Nanobody substitutions against a DUF2007 domain-containing protein

The target is a DUF2007 domain-containing protein from Marinilabiliaceae, and the sequence shown may be one domain of it.

Target sequence: MKRIIYGHRVDIEIYKALLEEADITCLVKNEFEEAASAGFGSGLPGNADLFVDESDFDKAETIINAYKESNE

Starting nanobody, with residues numbered sequentially along the chain: QVQLVESGGGLVQAGGSLRLSCAASGISLLFLTQAWYRQDPGKQRALVARITPAGRETYDDSVKGRFTISRDNAKNTVHLQMNSLKPEDTAVYYCNASLRFLGLDYWGQGTQVTVSS

Modelled complex:
Amino acid sequence: MKRIIYGHRVDIEIYKALLEEADITCLVKNEFEEAASAGFGSGLPGNADLFVDESDFDKAETIINAYKESNE
Amino acid sequence: QVQLVESGGGLVQAGGSLRLSCAASGISLLFLTQAWYRQDPGKQRALVARITPAGRETYDDSVKGRFTISRDNAKNTVHLQMNSLKPEDTAVYYCNASLRFLGLDYWGQGTQVTVSS
Repeated sequence: MKRIIYGHRVDIEIYKALLEEADITCLVKNEFEEAASAGFGSGLPGNADLFVDESDFDKAETIINAYKESNE
Repeated sequence: QVQLVESGGGLVQAGGSLRLSCAASGISLLFLTQAWYRQDPGKQRALVARITPAGRETYDDSVKGRFTISRDNAKNTVHLQMNSLKPEDTAVYYCNASLRFLGLDYWGQGTQVTVSS
């Protein structure tokens, strides 16, 4: 899997949902992945990485960019 | 402003064909589900055909094998190819583009299709 975008968790969840509607498998990893295993809650502000399969990268990038341009 | 504009409707003889088009402006159709609905007087709009961002197509049983939904991403346009038309296909046809999880729901103004015997 290849990282396609890094950003605020709210935006990353929107992009994940857009890609899932297009049947693109994706994975969210956040900065507190290690801390979550140690019991830290999700109340900390944070960013996340979005990952897609290499074969889907160009299609996923096109979808995310089209959404951003439509929403400014 | 988001706008959907239908074209290609009209009067056609039974057994004939029409191609409906729906051009979108103000939003990309790439991440939206597009659909064609029909409306008969006094009834709610009924689904005719749908295509998802993944390209999955769904058809009403009455049109399977006769109608084909497709989209042209380069032109930001969705089409309904209507073959083997029957008088029962007479209705106003509406273009719809939607994305449920964001509450997006856009409609065109409709185009009349009339199929004569």

The structures and the binding outcomes described here were all computed by models; none of them was measured in an experiment.

1. The first trial, made on the starting design, put leucine in place of Phe31 in CDR1. Phe31 packed against Leu18, Ala66, Tyr67 and Ser70 of the target, a mostly greasy patch with an aromatic residue in it. The substitution brought a large predicted loss, and the starting design remained the running best. The model did not settle on a reliable placement for the variant, so there are no new contacts to interpret. A likely reason is that leucine, smaller and without an aromatic ring, filled this patch less well.

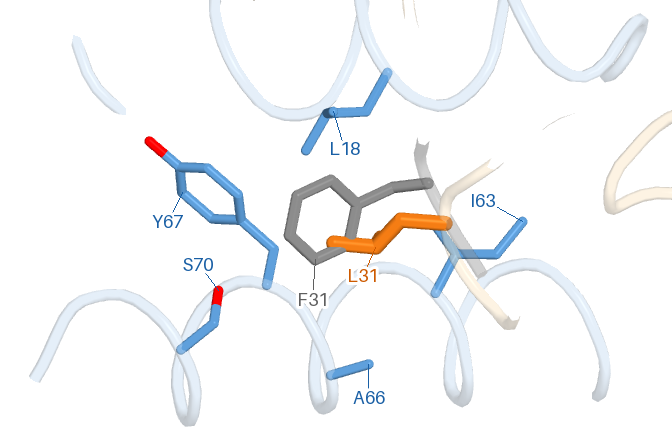
Close-up of leucine in place of Phe31, with the old side chain in gray, the new one in orange and target residues including Leu18, Ala66, Tyr67 and Ser70 in blue. Only one of the repeated predictions is pictured each time, with dashes for its possible hydrogen bonds; the text goes by what most predictions agree on, which may be fewer bonds.

2. Trial 2 placed glutamine in place of Ser28, also in CDR1. The serine's only listed contact was a hydrogen bond from its backbone to target Ser70, so its side chain contributed little that could be seen. The modelled interaction got stronger, and Gln28 was carried forward in the new running best. The glutamine side chain lay against target Ala66 and formed a hydrogen bond with target Glu69. Its extra length and its polar amide probably explain the gain, since serine is too short to do both.

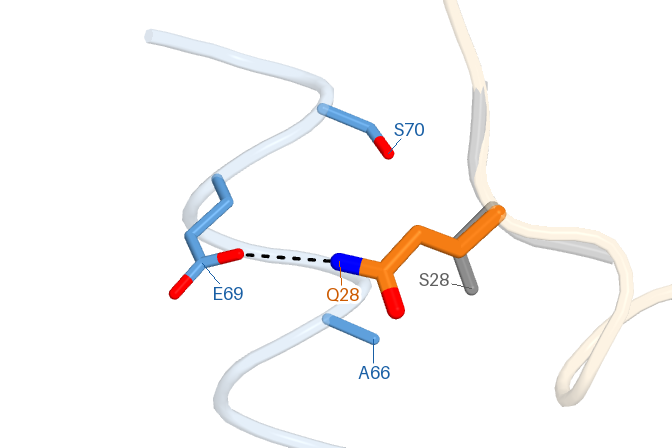
Close-up of glutamine in place of Ser28, with target residues Ala66, Glu69 and Ser70.

3. In trial 3 the substitution was arginine in place of Leu30, a CDR1 residue whose side chain sat against Ile63 and Ala66 of the target. A large predicted loss followed, and the running best was unchanged. No dependable pose came out of the model, which leaves the arginine's own contacts unknown. The probable problem is polarity: a charged side chain is poorly suited to a spot lined by isoleucine and alanine.

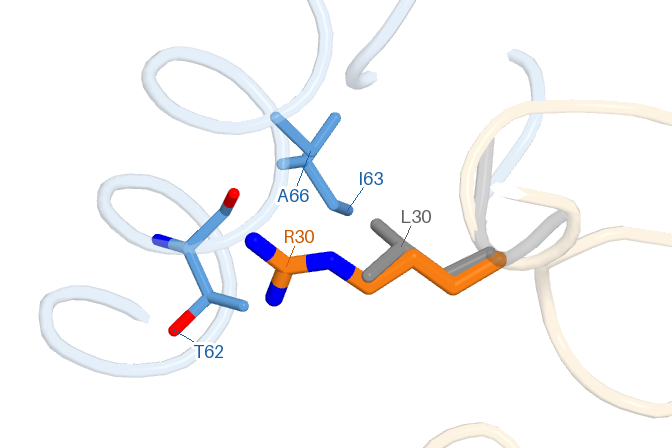
Close-up of arginine in place of Leu30, the variant laid onto the earlier design's pose, with target residues Thr62, Ile63 and Ala66.

4. Trial 4 turned to CDR3, with lysine in place of Phe101. In the running best, this phenylalanine packed on Ala17, Leu18 and Glu21 of the target. Binding was predicted to improve, so Lys101 joined Gln28 in the running best. The lysine still lay against target Ala17 and now made a salt bridge with target Glu20. Nearby, the binder's Thr33 gained a hydrogen bond to target Glu21, Leu99 reached target Leu18, and Leu102 reached target Ala17. Pairing a positive charge with an acidic stretch of the target helix is the likeliest source of the gain, though the neighbouring contacts may have shared in it.

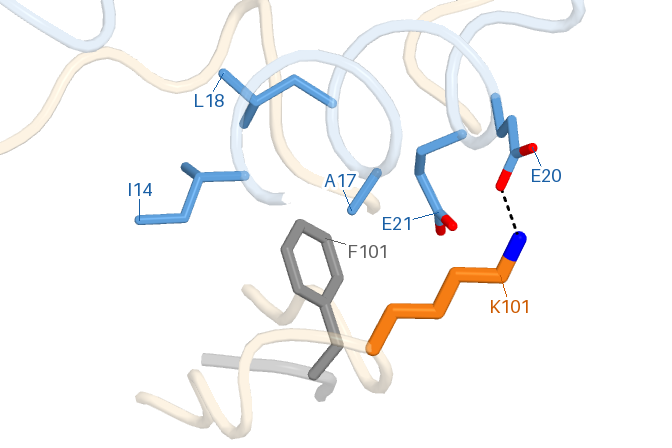
Close-up of lysine in place of Phe101, with target residues including Ala17, Leu18, Glu20 and Glu21.

5. Trial 5 tested asparagine in place of Arg56 in CDR2. The arginine held target Asp23 through a salt bridge. The prediction hardly moved, and the running best kept its arginine. Asn56 still reached Asp23, now through a hydrogen bond with no opposite charge behind it. It seems that a polar partner for this aspartate may be nearly as good as a charged one.

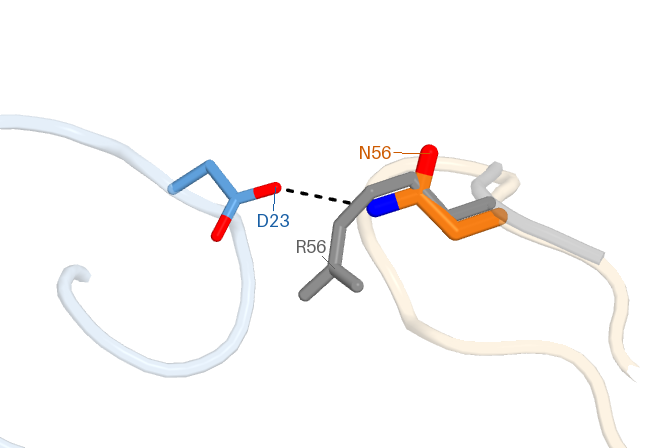
Close-up of asparagine in place of Arg56, with target residue Asp23.

6. For trial 6, valine took the place of Leu102 in CDR3. By this stage the leucine was packed among Ile14, Ala17 and Leu18 of the target. The modelled interaction got weaker, and the substitution was not kept. Val102 touched only target Ile14, having lost Ala17 and Leu18. Valine is also hydrophobic but shorter, so lost reach is the probable cause.

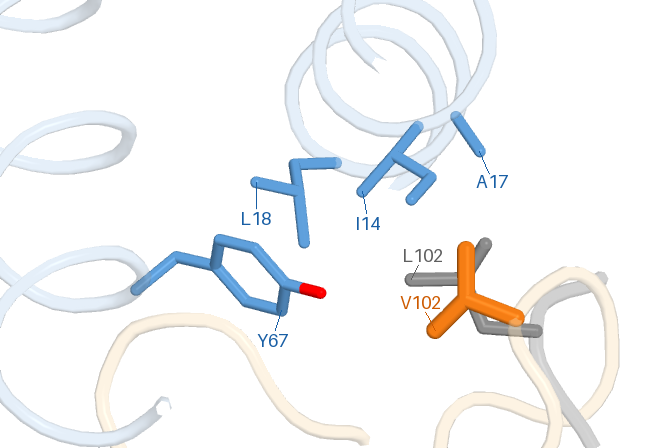
Close-up of valine in place of Leu102, with target residues including Ile14, Ala17 and Leu18.

7. Trial 7 introduced aspartate in place of Gly55 in CDR2. The glycine had no lasting contact with the target. A predicted gain resulted, and Asp55 was added to Gln28 and Lys101 in the running best. The aspartate made no lasting contact with the target either. The one listed change was at the binder's Pro53, whose backbone gained a hydrogen bond to target Lys59. That bond may be part of the improvement, but the contacts do not show how Asp55 would have produced it.

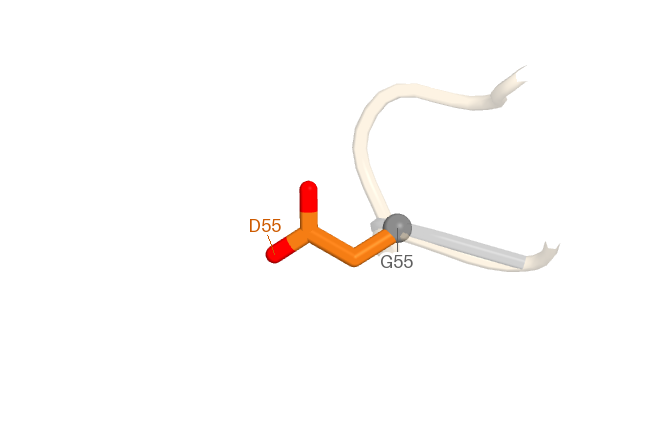
Close-up of aspartate in place of Gly55, where no target residue is close enough to be drawn.

8. Trial 8 put valine in place of Ala54, next door in CDR2. The alanine rested against Ala22 and Asp23 of the target. The modelled interaction became much weaker, and the running best stood. Val54 kept its contact with target Ala22 but lost the one with Asp23. The added bulk is modest, so the size of the drop suggests that there is little spare room here.

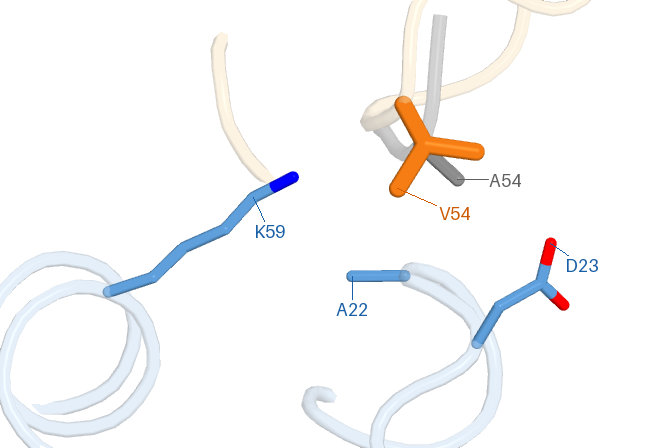
Close-up of valine in place of Ala54, with target residues Ala22, Asp23 and Lys59.

9. Trial 9 made the substitution of lysine in place of Pro53 in CDR2. The proline packed on Glu21 and Ala22 of the target, and its backbone held the hydrogen bond to target Lys59. The result was a large predicted loss, so proline stayed. The model gave no trustworthy placement for the variant, and any contact between the new lysine and the acidic Glu21 cannot be confirmed. A long, flexible, charged chain is perhaps a poor substitute for a compact ring at this spot.

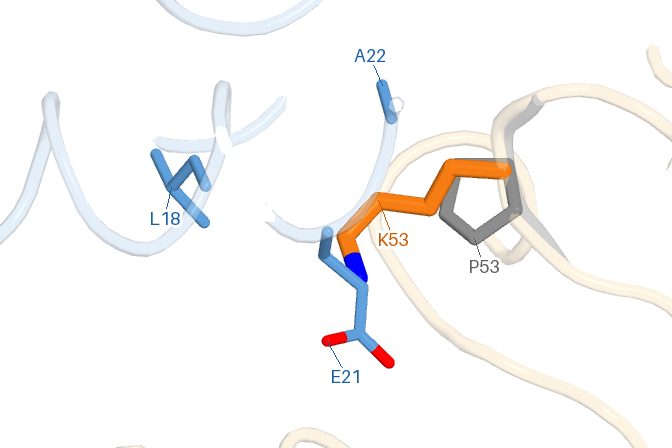
Close-up of lysine in place of Pro53, the variant laid onto the earlier design's pose, with target residues Leu18, Glu21 and Ala22.

10. Trial 10 returned to Leu30 in CDR1, this time with tryptophan in its place. In the running best the leucine packed on Thr62, Ile63 and Ala66 of the target. Predicted binding fell sharply, and the leucine was retained. Trp30 still packed on Ile63 and Ala66 but no longer on Thr62. Elsewhere, Gln28 lost its hydrogen bond to target Glu69, Phe31 lost target Ser70, and the Pro53 backbone lost its bond to target Lys59. Tryptophan is hydrophobic, as this surface appears to favor, but it is probably too large to fit without disturbing its neighbours.

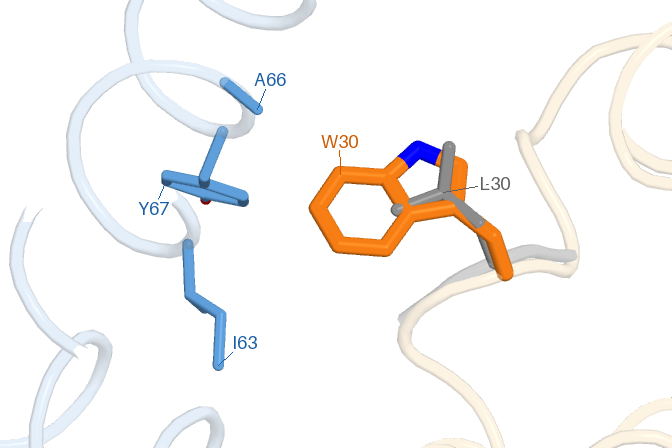
Close-up of tryptophan in place of Leu30, the old binder laid onto the new pose, with target residues Ile63, Ala66 and Tyr67.

11. Trial 11 placed serine in place of Lys101, the CDR3 residue carried forward from trial 4. The lysine packed on target Ala17 and made the salt bridge with target Glu20. The change cost predicted binding, and Lys101 stayed in the running best. Ser101 made only slight contact with Ala17 and none with Glu20. The Pro53 backbone bond to target Lys59 and the packing of Leu99 on target Leu18 also disappeared. Serine is short and uncharged, so it likely could not replace the lysine's reach or its charge pairing.

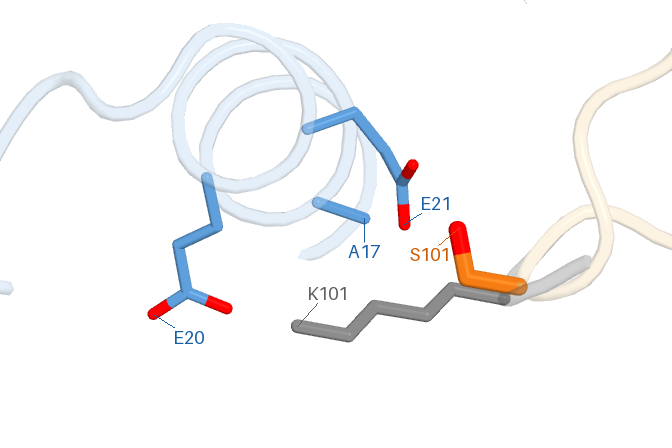
Close-up of serine in place of Lys101, with target residues Ala17, Glu20 and Glu21.

12. Trial 12 tried arginine in place of Gly26, at the start of CDR1. The glycine only grazed target Ser70. The prediction stayed about level, and the running best did not change. Arg26 likewise made no more than a glancing contact with Ser70. Despite its size and charge, the new side chain apparently found no partner on the target, which would account for the small effect.

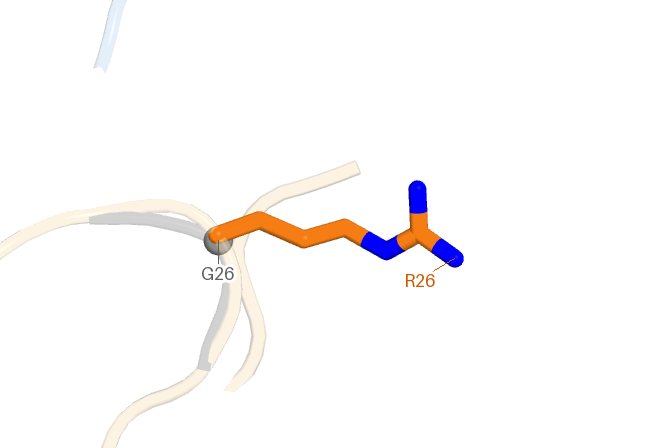
Close-up of arginine in place of Gly26, where no target residue is close enough to be drawn.

13. Trial 13 repeated the substitution of trial 1, leucine in place of Phe31, now on a running best that carried Gln28, Asp55 and Lys101. The phenylalanine was still packed on Leu18, Ala66, Tyr67 and Ser70 of the target. Again there was a predicted loss, plain but smaller than in trial 1, and the phenylalanine stayed. This time the pose could be read: Leu31 packed on Leu18, Ala66 and Tyr67, gained Ile63 and lost Ser70. With the number of neighbours unchanged, the missing aromatic ring is the likelier explanation.

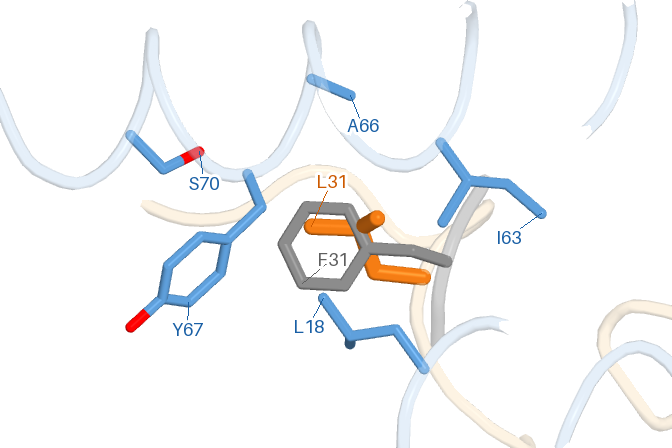
Close-up of leucine in place of Phe31 in the later design, with target residues including Leu18, Ile63, Ala66, Tyr67 and Ser70.

14. In trial 14, arginine stood in place of Leu102 in CDR3. The leucine packed on Ile14, Ala17 and Leu18 of the target. The modelled interaction weakened greatly, and the running best was left as it was. Arg102 still lay against Ile14 and Ala17 but lost Leu18, and the Pro53 backbone bond to target Lys59 was gone as well. Placing a charge among hydrophobic side chains, with no acidic partner listed for it, probably carried the cost.

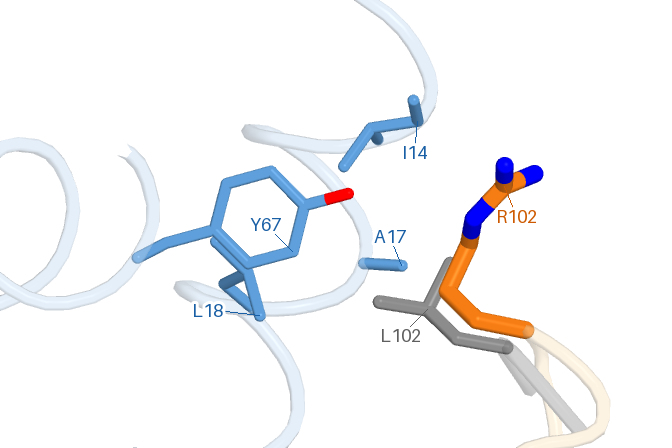
Close-up of arginine in place of Leu102, with target residues including Ile14, Ala17 and Leu18.

15. Trial 15 set alanine in place of Leu30 in CDR1, where the leucine packed on Thr62, Ile63 and Ala66 of the target. A large loss was predicted, and leucine was kept. Ala30 had only faint contact with the same three residues. Three other contacts vanished: Gln28 with target Glu69, Thr33 with target Glu21, and Leu99 with target Leu18. Alanine is hydrophobic but small, so it probably left the space beside the helix underfilled.

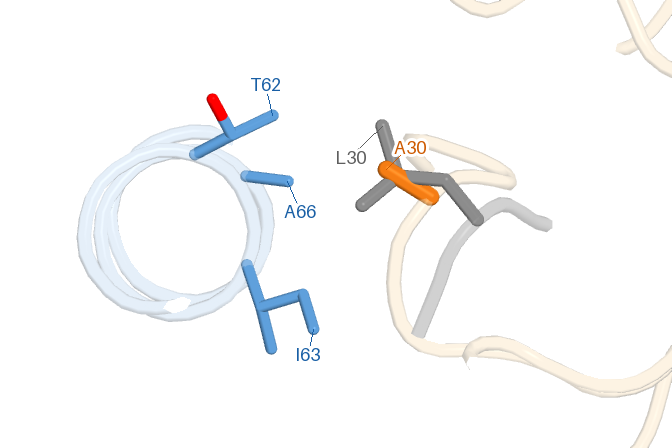
Close-up of alanine in place of Leu30, with target residues Thr62, Ile63 and Ala66.

16. Trial 16 used lysine in place of Ala54 in CDR2, where the alanine touched Ala22 and Asp23 of the target. The predicted interaction was far weaker, and the alanine remained. Lys54 packed on Ala22 but had no listed contact with Asp23, despite the opposite charges. Limited space is again a reasonable inference, as a longer side chain did not gain the pairing that its charge might have offered.

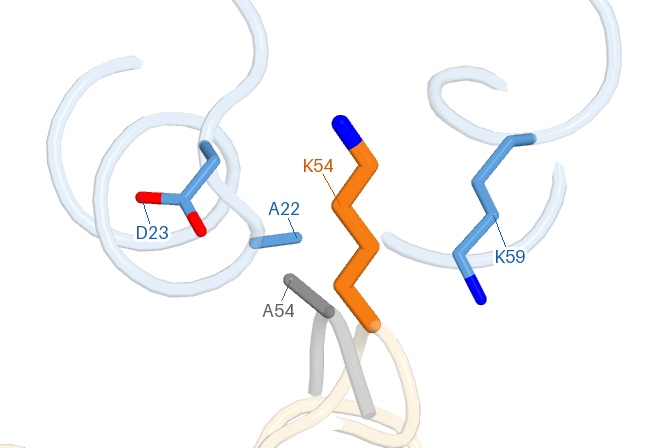
Close-up of lysine in place of Ala54, with target residues Ala22, Asp23 and Lys59.

17. Trial 17 replaced the glutamine gained in trial 2, with isoleucine in place of Gln28. In the running best, Gln28 packed on target Ala66, made a hydrogen bond to target Glu69, and used its backbone for another to target Ser70. The modelled interaction got weaker, and glutamine was retained. Ile28 kept the Ala66 packing and the backbone bond to Ser70, but it only packed against Glu69. Losing the polar link to that glutamate is the likely reason.

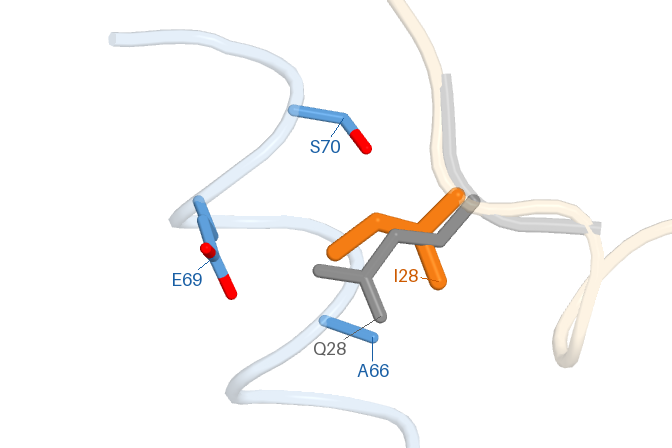
Close-up of isoleucine in place of Gln28, with target residues Ala66, Glu69 and Ser70.

18. Trial 18 put arginine in place of Phe31 in CDR1, the residue packed on Leu18, Ala66, Tyr67 and Ser70 of the target. A large predicted loss left the running best in place. The model offered no pose firm enough to show where the arginine went. Exchanging an aromatic side chain for a charged one probably removed the hydrophobic packing this patch relies on.

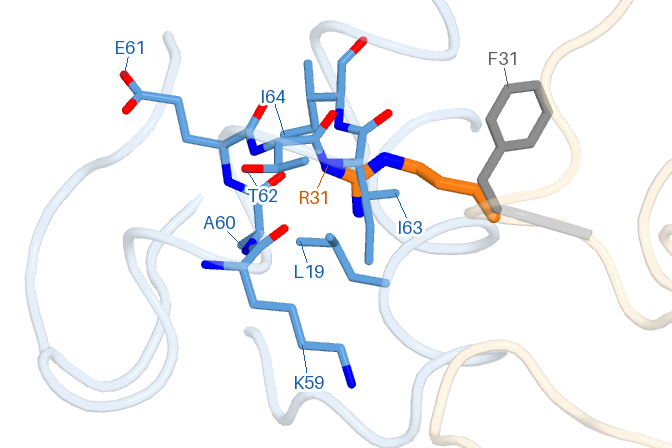
Close-up of arginine in place of Phe31, the variant laid onto the earlier design's pose, with target residues including Lys59, Thr62 and Ile63.

The overall best is therefore the design from trial 7, which carries glutamine in place of Ser28, aspartate in place of Gly55 and lysine in place of Phe101. Its interaction was predicted to be far stronger than that of the starting design, and the model was confident in its interface.

Final nanobody sequence: QVQLVESGGGLVQAGGSLRLSCAASGIQLLFLTQAWYRQDPGKQRALVARITPADRETYDDSVKGRFTISRDNAKNTVHLQMNSLKPEDTAVYYCNASLRKLGLDYWGQGTQVTVSS

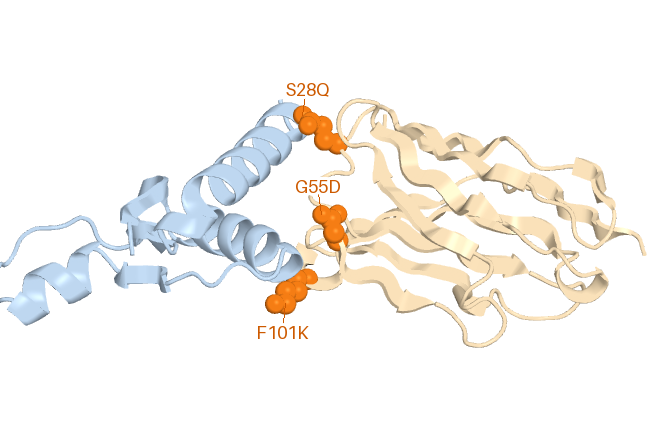
The whole final complex, with the target in pale blue, the binder in pale orange and the side chains that differ from the start shown as orange spheres.

The predictions favor a binder that matches a target surface with both greasy and acidic parts. In CDR1, position 31 needs an aromatic side chain: leucine lost in two backgrounds, and arginine lost heavily. Position 30 needs a hydrophobic side chain of about leucine's size, because alanine, tryptophan and arginine all brought large losses against the surface formed by target Thr62, Ile63 and Ala66. Position 28 favors glutamine, which can pack on Ala66 and hydrogen-bond to Glu69; serine and isoleucine each did less.

In CDR3, position 102 wants leucine against target Ile14, Ala17 and Leu18, since valine was worse and arginine much worse. Position 101 favors lysine, which can pair with target Glu20; phenylalanine and serine were both weaker there. In CDR2, position 54 appears to need something as small as alanine, and position 53 favors proline over lysine, though only that one alternative was tried. Position 56 tolerates either arginine or asparagine facing target Asp23. Aspartate at position 55 helped for reasons the contacts leave open, and position 26 seems to matter little.

What to avoid, on these predictions, is charge in the hydrophobic patches, bulk beside target Ala22 and Asp23, and the assumption that a positive charge helps wherever an acidic residue is near. Lysine was favorable at position 101, where it formed a salt bridge, but not at position 54, where it formed none.